# Reading a nanobody interface on a bacterial Hsp90 activator homologue

A phenylalanine in a loop of the target lay at the heart of this site, touched by every binding loop of the nanobody and by its framework. The target was a bacterial Activator of Hsp90 ATPase homologue 1/2-like C-terminal domain-containing protein. Every structure and every effect on binding described here came from computation, with nothing measured by experiment.

Target sequence: MEKTVVHIEAEVNAPLQKVWDDYNSPQAITKWNQASADWYCPSSTVDLRTGGRFQNRMEAKNGSFGFDFEGEYLEVLPLQKIVYRMDDDRKVWINFIEEGDNTRLKIDFEAEDMNPVELQKEGWQAILNSFKNYTENN

Starting nanobody: EVQLVESGGGVVQPGGSLRLSCAASGFTVRKSPMAWYRQAAGIERELIASIYGRSPPEYVDSVKGRFTISRDNSENTMYLQMNSLRAEDTGLYYCARVSTLFGLSFYWGQGTLVTVSS

The predicted pose of the binder on its target:
């Protein structure tokens, strides 16, 4: 089945090593993975290797729902590239590109078929912007 | 078009059992956070059980050990097995597909009524 691939990106005003570490550190993830005022991430586990898994607990702040966002790493090239598959079989490609003292983070993800593609792009970009803000200020 | 159709409600005596079904169309049950909610008279809908991904199903404390949520991916159907029913389990039971994009939103069925009475 053909899937739409959506592109988002951010220029992060931080060195490559810091961007890589903050993107993949459970301690950092629980702080930046809250792109909406309605959600937060109280816990994270990361086994950052090909064949490893991650699990991020996502909870609505009003207590009405929670779930585990999780997936399997298909490819991990340190300081360069991560590919993972979410539990619904959608893939995500993440590329870290050094640009002088800054890092460009490019993410492509397969869209789900329930929500409009543009709404999905906005949601994923908001999380990426939250990451950018966290990494630049911590 | 997303549709959720609940069935299996009815009248049972305390201690009895019922199995609710939620037939889904317009999306794949395996690929979505899915839940059962219950609405008793005069009370807002409350989350009873949820299932998503590889994580174990989750339950509100009042139904743990008595209710079991499951799904059959070949039938694109979610189930709620309700055992040891009590009078306080009386209510309208809704299945829901939960969208977590940007905020929290729900796709609801019409509900199926469960009445526990002697």
């Amino acid at each position: 089945m053909e899937k739409t691939v959506v592109h988002i990106e951010a220029e992060v005003n931080a060195p490559l090593q810091k961007v890589w570490d903050d993107y993949n550190s459970p301690q950092a993830i629980t702080k930046w993975n809250q792109a909406s005022a309605d959600w937060y991430c109280p816990s994270s586990t990361v086994d950052l290797r090909t064949g490893g898994r991650f699990q991020n607990r996502m909870e609505a702040k009003n207590g009405s729902f929670g779930f585990d966002f999780e997936g399997e790493y298909l490819e991990v090239l340190p300081l360069q590239k991560i590919v993972y598959r979410m539990d619904d079989d959608r893939k995500v490609w993440i590329n870290f590109i050094e640009e002088g003292d800054n890092t460009r983070l490019k993410i492509d993800f397969e869209a789900e078929d329930m929500n409009p593609v543009e709404l999905q792009k906005e949601g994923w970009q908001a999380i990426l912007n939250s990451f950018k803000n966290y990494t630049e200020n911590n | 078009e997303v549709q959720l159709v609940e069935s299996g409600g009815g009248v049972v005596q305390p201690g009895g059992s019922l199995r609710l079904s939620c037939a889904a169309s317009g999306f794949t049950v395996r690929k979505s956070p899915m839940a059962w909610y219950r609405q008793a008279a005069g009370i807002e809908r409350e989350l009873i059980a949820s299932i998503y991904g590889r994580s174990p199903p989750e339950y509100v404390d009042s139904v743990k050990g008595r209710f079991t949520i499951s799904r059959d991916n070949s039938e694109n159907t979610m189930y709620l097995q309700m055992n040891s029913l009590r009078a306080e389990d009386t209510g309208l039971y809704y299945c829901a597909r939960v969208s977590t994009l940007f905020g929290l939103s729900f796709y609801w069925g019409q509900g199926t009524l469960v009445t526990v009475s002697s």

Numbering runs sequentially along each chain and follows no antibody scheme. The central phenylalanine, Phe65, formed an aromatic patch with the target's Phe67 and Trp39. The binder's CDR1 and CDR2 loops also met an acidic region that included Asp68, Glu70 and Asp87 to Asp89, while CDR3 reached the target's Met114, Asn115 and the helix bearing Leu119. Each round edited the running best, initially the starting nanobody, and was compared with it.

## CDR2 and the edge of CDR1

Round 1 changed the binder's arginine 54 to serine and serine 55 to glycine, and the variant ranked far worse. Arg54 had rested against the target's Arg53 and Asp87, its backbone hydrogen-bonding to Asp87, while Ser55 had hydrogen-bonded to the target's Gln55, Asp68 and Glu70. The variant could not be placed reliably on the target. Trimming both side chains probably removed a polar anchor, although their separate contributions remained unknown.

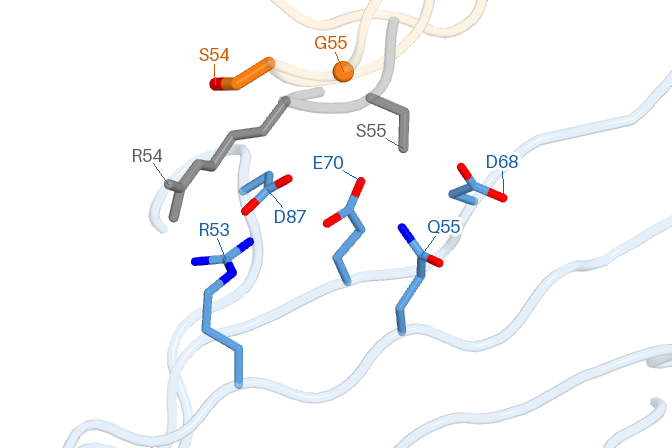
Arginine 54 to serine and serine 55 to glycine, with old side chains gray, new ones orange, and target Arg53, Gln55, Asp68, Glu70 and Asp87 blue. Only one of the repeated predictions is pictured each time, with dashes for its possible hydrogen bonds; the text counts only contacts that most of the models share.

In round 2, phenylalanine 27 to tyrosine left the ranking about the same. Phe27 in CDR1 had leaned on the target's Met114, whereas tyrosine found no consistent partner. The binder's Val2 also left Met114, but its Ser99 gained contact there, and its Arg97 switched salt bridges from target Glu112 to Asp113. This edge seemed able to rearrange at little cost. The edit was not kept.

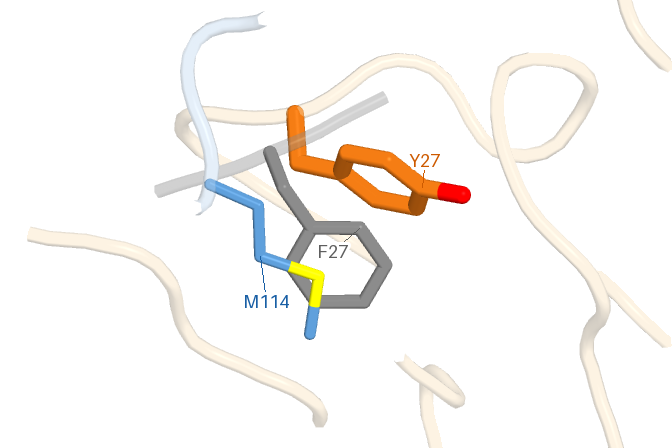
Phenylalanine 27 to tyrosine beside the target's Met114.

Round 3 combined serine 55 to leucine with threonine 100 to serine, and the modelled interface deteriorated sharply. No convincing bound arrangement emerged. Leucine lacks the hydroxyl that Ser55 had offered to the target's Gln55, Asp68 and Glu70. Serine lacks the methyl group of Thr100, a CDR3 residue that had lain against target Trp39 and Phe67. Either loss could have been responsible.

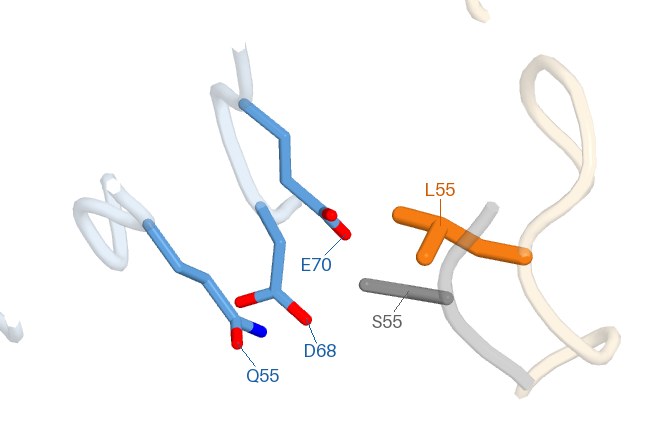
Serine 55 to leucine with target Gln55, Asp68 and Glu70.

## CDR3 and the surroundings of the aromatic patch

Round 4 took phenylalanine 102 to isoleucine and glycine 103 to aspartate, with a roughly neutral predicted effect. Ile102 retained the contacts with target Glu122 and Gly123, lost Leu119, and added a backbone hydrogen bond to Ser36. Asp103 also hydrogen-bonded to Ser36, but brought its negative charge near the target's Asp38. Gains and penalties may have cancelled, and the starting design remained the running best.

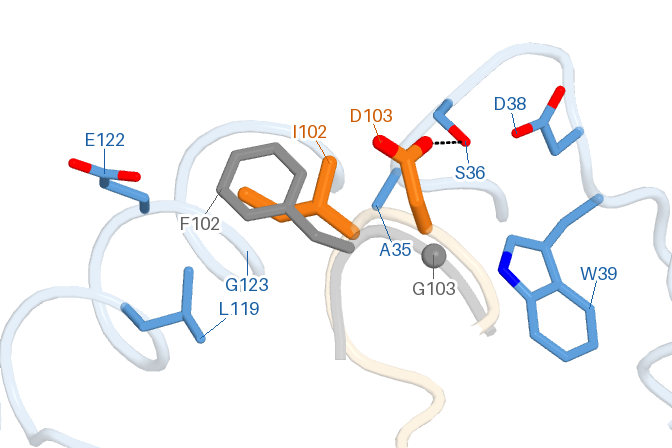
Phenylalanine 102 to isoleucine and glycine 103 to aspartate among target Ser36, Asp38, Trp39, Leu119, Glu122 and Gly123.

Round 5 changed glycine 103 to serine and phenylalanine 106 to tyrosine, and the modelled interface improved. Like glycine, Ser103 only brushed the target's Asp38 and Trp39. Phe106 had made no lasting contact, but Tyr106 hydrogen-bonded to target Ser64. Adding a hydroxyl within reach of that loop was a plausible source of the gain, though neither edit was tested alone. Both entered the running best.

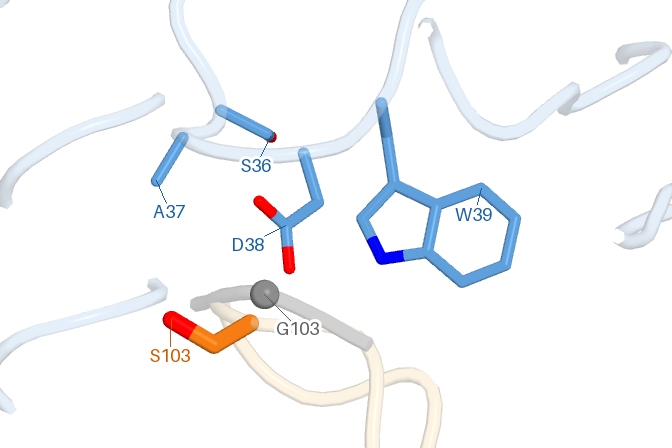
Glycine 103 to serine next to target Ser36, Ala37, Asp38 and Trp39.

In round 6, alanine 35 to arginine was expected to reduce affinity greatly. The binder's Ala35, at the end of CDR1, had just grazed target Phe65, and with arginine the model found no dependable placement. A long, charged side chain probably could not fit beside the aromatic ring. A light contact need not mean that there is room to spare.

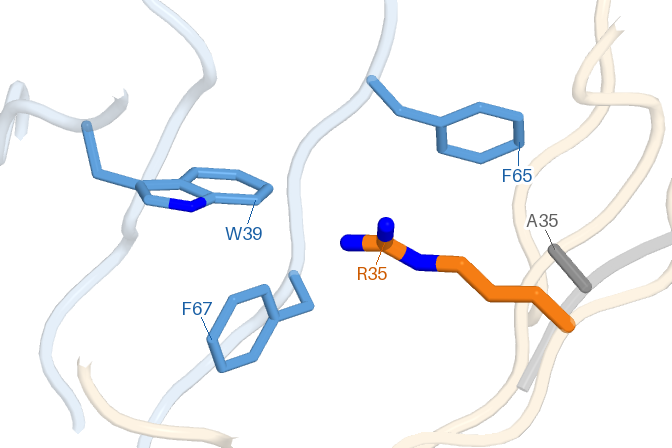
The binder's alanine 35 to arginine with target Trp39, Phe65 and Phe67.

Round 7, tyrosine 107 to tryptophan, ranked about level with the running best and was not carried forward. Tyr107 in CDR3 had rested on target Met114, whereas the larger ring only skimmed Met114 and Asn115. Elsewhere, the binder's Ser55 lost its hydrogen bond to target Gln55. Neither that bond nor close packing at position 107 appeared essential.

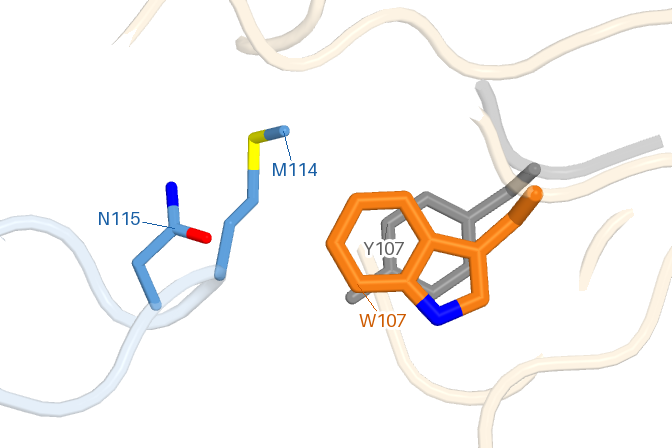
Tyrosine 107 to tryptophan near target Met114 and Asn115.

## Between the acidic loop and the aromatic rings

Round 8 paired alanine 35 to leucine with glycine 53 to tryptophan, and the predicted effect was strongly negative. The binder's Ala35 and Gly53 had made only glancing contact with target Phe65 and Asp87, respectively. With both enlarged, no trustworthy complex was obtained. Crowding was a reasonable inference, consistent with round 6, but it could not be assigned to one position.

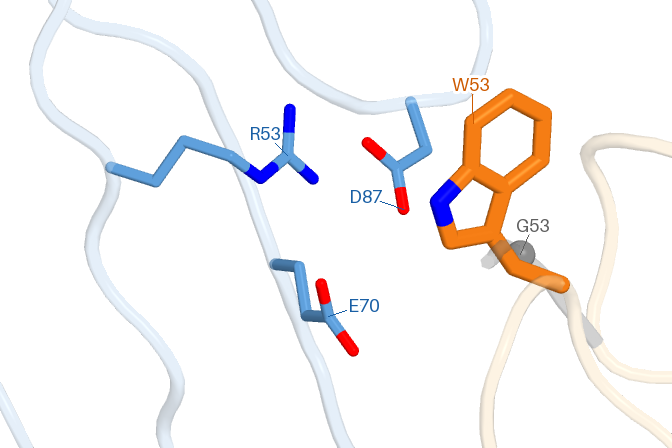
The binder's glycine 53 to tryptophan with the target's Arg53, Glu70 and Asp87.

Round 9 changed lysine 31 to arginine, serine 32 to lysine and proline 33 to alanine, all in CDR1, and ranked worse. Arg31 kept the contact with target Asp88, adding a salt bridge to Asp89 and a hydrogen bond to the Asp87 backbone. Lys32 scarcely reached target Asp113, and Ala33 still met Phe65. In CDR2, however, Ser55 lost its hydrogen bonds to target Gln55 and Asp68, while Arg54 stopped packing against target Arg53 and came near the similarly charged Arg85. That disturbance may have outweighed the local gains.

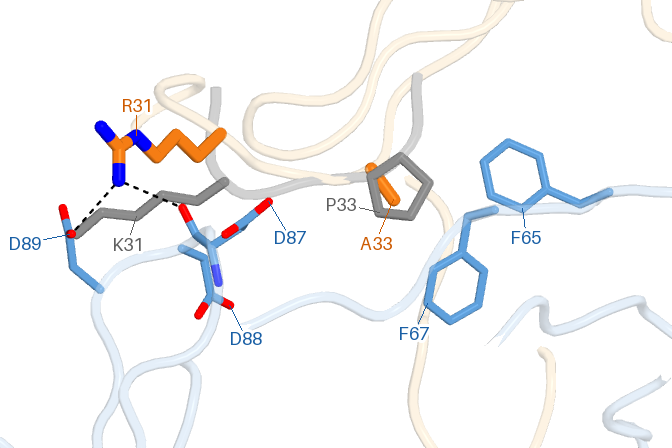
Lysine 31 to arginine and proline 33 to alanine with target Phe65, Phe67, Asp87, Asp88 and Asp89.

With proline 33 to lysine, serine 99 to arginine and phenylalanine 102 to tyrosine in round 10, the modelled interface deteriorated severely. In the running best, Pro33 had lain against target Phe65, Ser99 had lightly touched Trp39 and Asn115, and Phe102 had covered Gly123. The variant's position was too uncertain to read contacts from. Long, positive side chains near the aromatic patch were likely culprits, since burying a charge is costly, but the tyrosine could not be cleared.

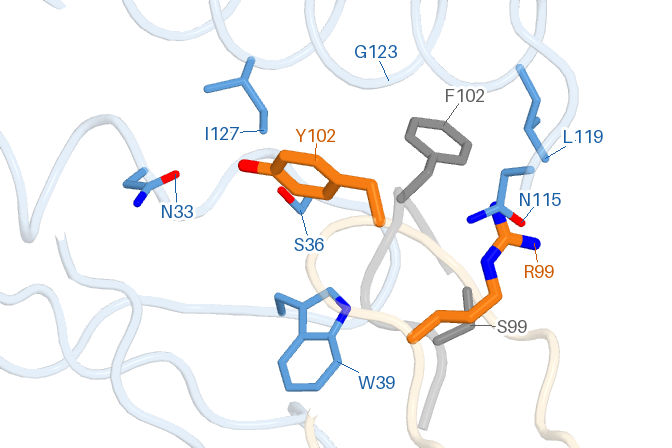
Phenylalanine 102 to tyrosine and serine 99 to arginine, superimposed on the earlier design's pose, with target Trp39, Asn115, Leu119 and Gly123.

Round 11 made a single edit, proline 33 to isoleucine, which was expected to enhance affinity. Proline had contacted target Phe65, and isoleucine reached both Phe65 and Phe67. Its branched hydrocarbon side chain probably filled the space beside the rings more completely. The binder's Ser55 lost its hydrogen bond to target Gln55, again suggesting that this bond was dispensable. Ile33 joined the running best.

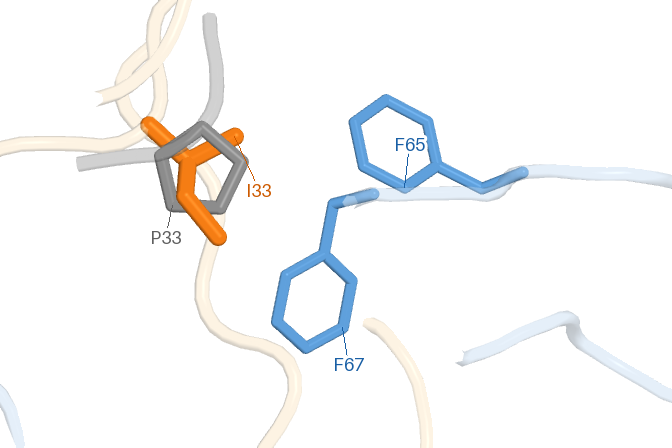
Proline 33 to isoleucine beside target Phe65 and Phe67.

## The faces presented by CDR2 and CDR3

In round 12, tyrosine 52 to arginine together with leucine 104 to glutamine ranked far worse. Arg52 exchanged tyrosine's packing against target Phe67 for a hydrogen bond to the Asp68 backbone. Gln104 stayed against target Trp39 and Phe65 and added a hydrogen bond to Ser64. The binder's Arg54, Ser55 and Thr100 also lost interactions with Asp87, Asp68 and Trp39, respectively. New polar bonds apparently could not compensate for poorer nonpolar cover over the rings.

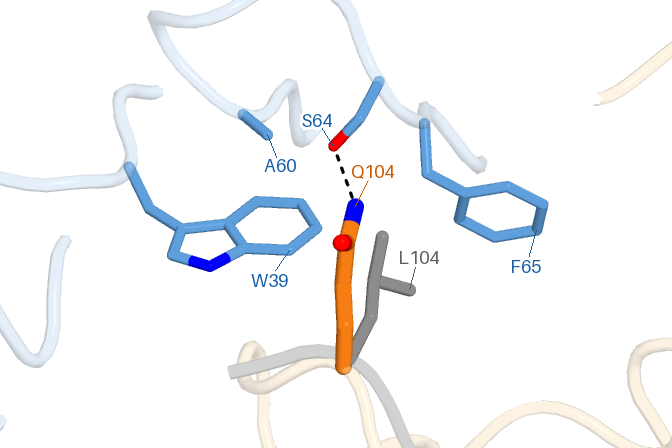
Leucine 104 to glutamine among target Trp39, Ala60, Ser64 and Phe65.

Round 13 introduced glutamate 58 to aspartate, leucine 104 to tyrosine and tyrosine 107 to leucine, and was expected to reduce affinity substantially. Asp58 preserved the salt bridge with target Arg57 and no longer sat close to the negative Asp68. Tyr104 still met Trp39 and Phe65, while Leu107 made only faint contact with target Met114. These contacts did not explain so large a decline, although tyrosine may have been too bulky at position 104.

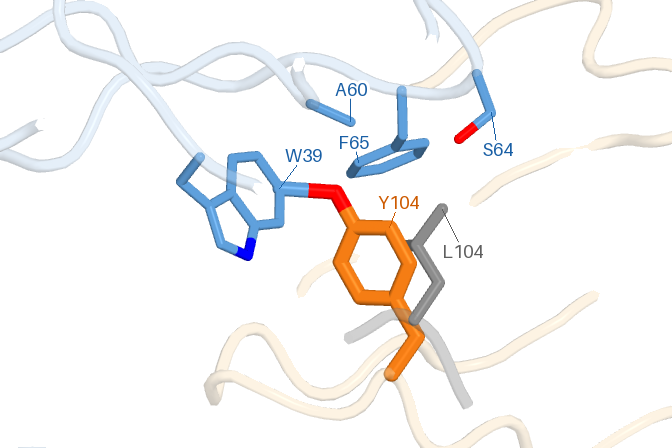
Leucine 104 to tyrosine among target Trp39, Ala60, Ser64 and Phe65.

Serine 105 to asparagine, in round 14, left the modelled interface essentially unchanged. Both small polar residues merely grazed target Met114, so this CDR3 position seemed to contribute little directly. The running best kept its serine.

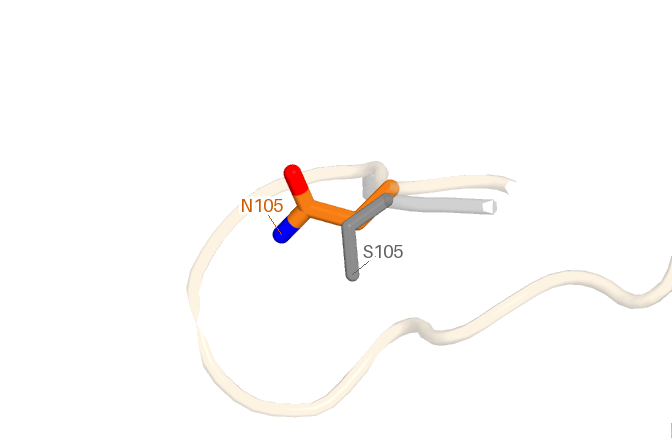
Serine 105 to asparagine, with no target residue near enough to be drawn.

For round 15, glycine 53 to arginine, the predicted effect was strongly negative. Where glycine had hardly touched the target, arginine lay against Asp87 and Asp88 and formed a salt bridge with Asp88. It also approached the target's positive Arg90. Next door, the binder's Arg54 lost its backbone hydrogen bond to Asp87, and Ser55 lost its packing against Asp68. Consistent with round 8, glycine's small size or backbone freedom may have been what let CDR2 seat properly.

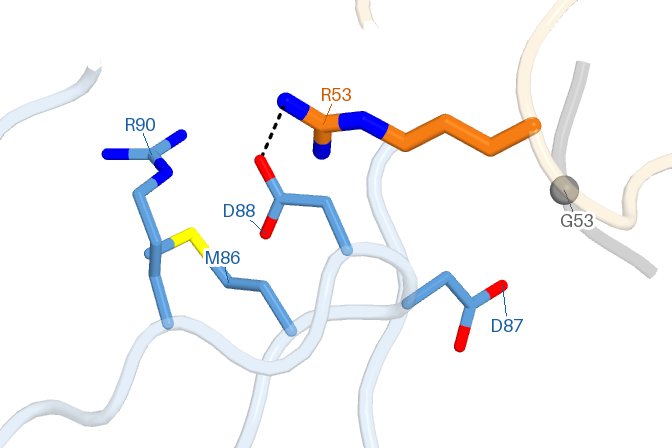
The binder's glycine 53 to arginine with target Met86, Asp87, Asp88 and Arg90.

Round 16 changed serine 99 to aspartate, phenylalanine 102 to isoleucine and leucine 104 to proline, and the predicted effect was positive. Asp99 kept the hydrogen bond to target Asn115, though it left Met114 and sat near the negative Glu112. Ile102 retained the backbone hydrogen bond to target Trp39 and the contact with Leu119, giving up Glu122 and Gly123. Pro104 held on to target Trp39 and Phe65 and added Ala60.

Elsewhere, the binder's Val2 gained contact with Met114 and its Ser103 with Asp38. A compact, rigid proline may have settled CDR3 against the aromatic patch, but no variant isolated it. All three edits passed into the running best.

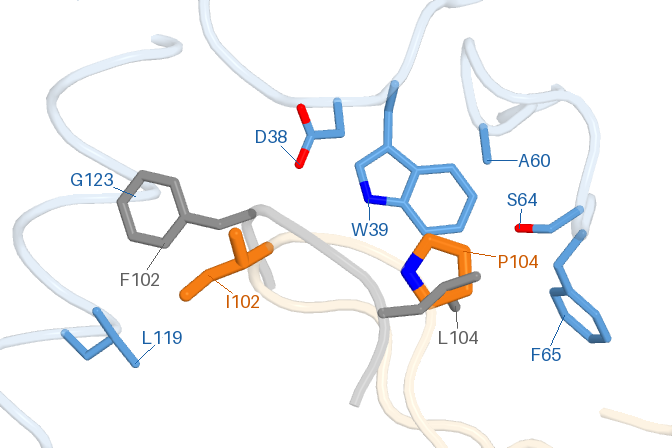
Phenylalanine 102 to isoleucine and leucine 104 to proline with target Asp38, Trp39, Ala60, Phe65, Leu119 and Gly123.

In round 17, leucine 101 to phenylalanine ranked worse. Both side chains lay against the target's Asn115, Leu119 and Gln120, so the contacts offered no explanation. A flat, rigid ring may simply have matched the start of this helix less well than leucine did.

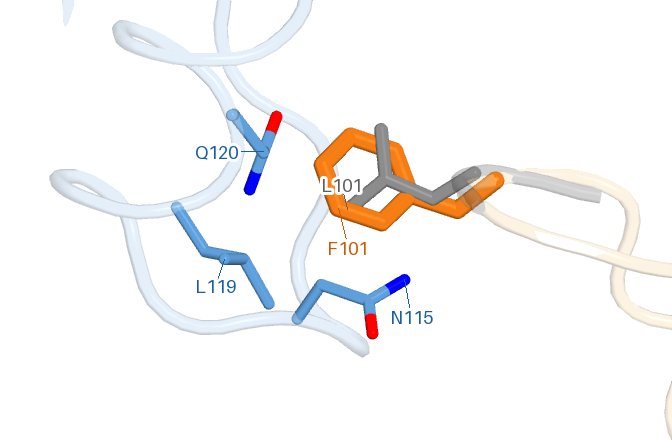
Leucine 101 to phenylalanine against target Asn115, Leu119 and Gln120.

Round 18 took tyrosine 52 to lysine, and the modelled interface deteriorated. Lysine still touched target Phe67 and added a hydrogen bond to the Asp68 backbone. Among other shifts, the binder's Arg30 lost its salt bridge with Asp89, and its Lys31 moved from Asp88 to Asp113 and Met114. As with arginine in round 12, a flexible, charged chain seemed a poor substitute for an aromatic ring beside Phe67, and tyrosine stayed.

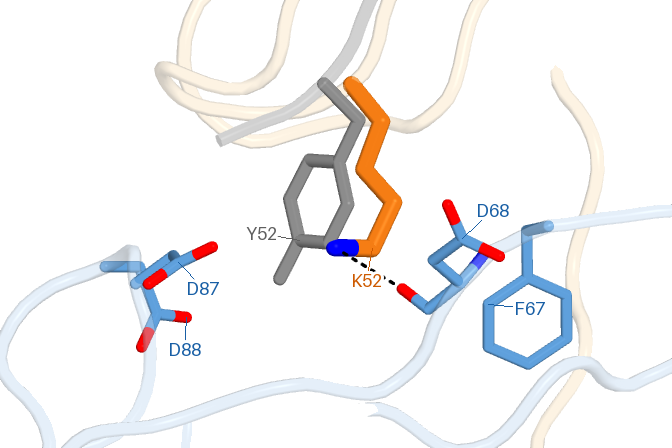
Tyrosine 52 to lysine with target Phe67, Asp68, Asp87 and Asp88.

## The whole interface

The best design overall came from round 16. It carried Ile33, Asp99, Ile102, Ser103, Pro104 and Tyr106, ranked far better than the start, and had a confidently predicted interface.

Final nanobody: EVQLVESGGGVVQPGGSLRLSCAASGFTVRKSIMAWYRQAAGIERELIASIYGRSPPEYVDSVKGRFTISRDNSENTMYLQMNSLRAEDTGLYYCARVDTLISPSYYWGQGTLVTVSS

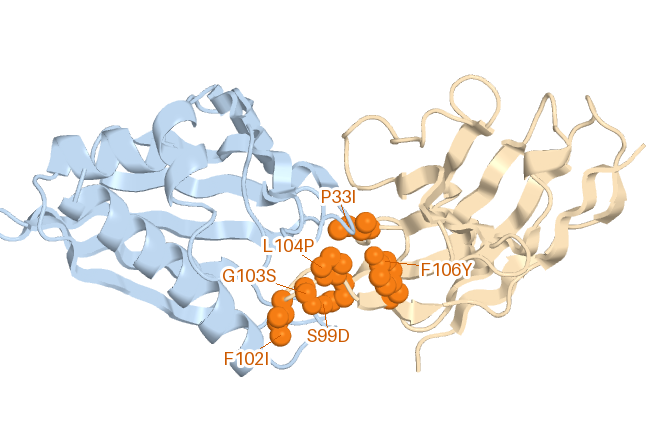
The final complex, with the target pale blue, the binder pale orange, and side chains that differ from the start as orange spheres.

The predictions favored close, largely nonpolar cover over the target's Trp39, Phe65 and Phe67. On the binder, single edits supported a branched isoleucine at 33 and an aromatic tyrosine at 52, with Leu47, Ser50, Val98, Thr100 and Pro104 completing the cover. Against the target's helix, leucine was preferred to phenylalanine at binder position 101. The retained CDR3 edits were supported only as groups, and the hydrogen bond from Tyr106 was no longer among the final contacts.

Along the acidic region, the predictions favored leaving CDR2 intact: glycine at 53, Arg54 against target Asp87, and a small hydroxyl side chain at 55 for target Asp68 and Glu70. The binder's Arg30 and Glu58 supplied salt bridges to Asp89 and Arg57. Binder positions 27, 105 and 107, around target Met114, tolerated conservative edits without benefit.

The predictions disfavored bulk at binder positions 35 and 53, long charged or polar side chains over the aromatic patch, and variants lacking the Ser55 hydroxyl. A new hydrogen bond or salt bridge was a poor guide by itself, because several variants gained one, unsettled other contacts and ranked worse.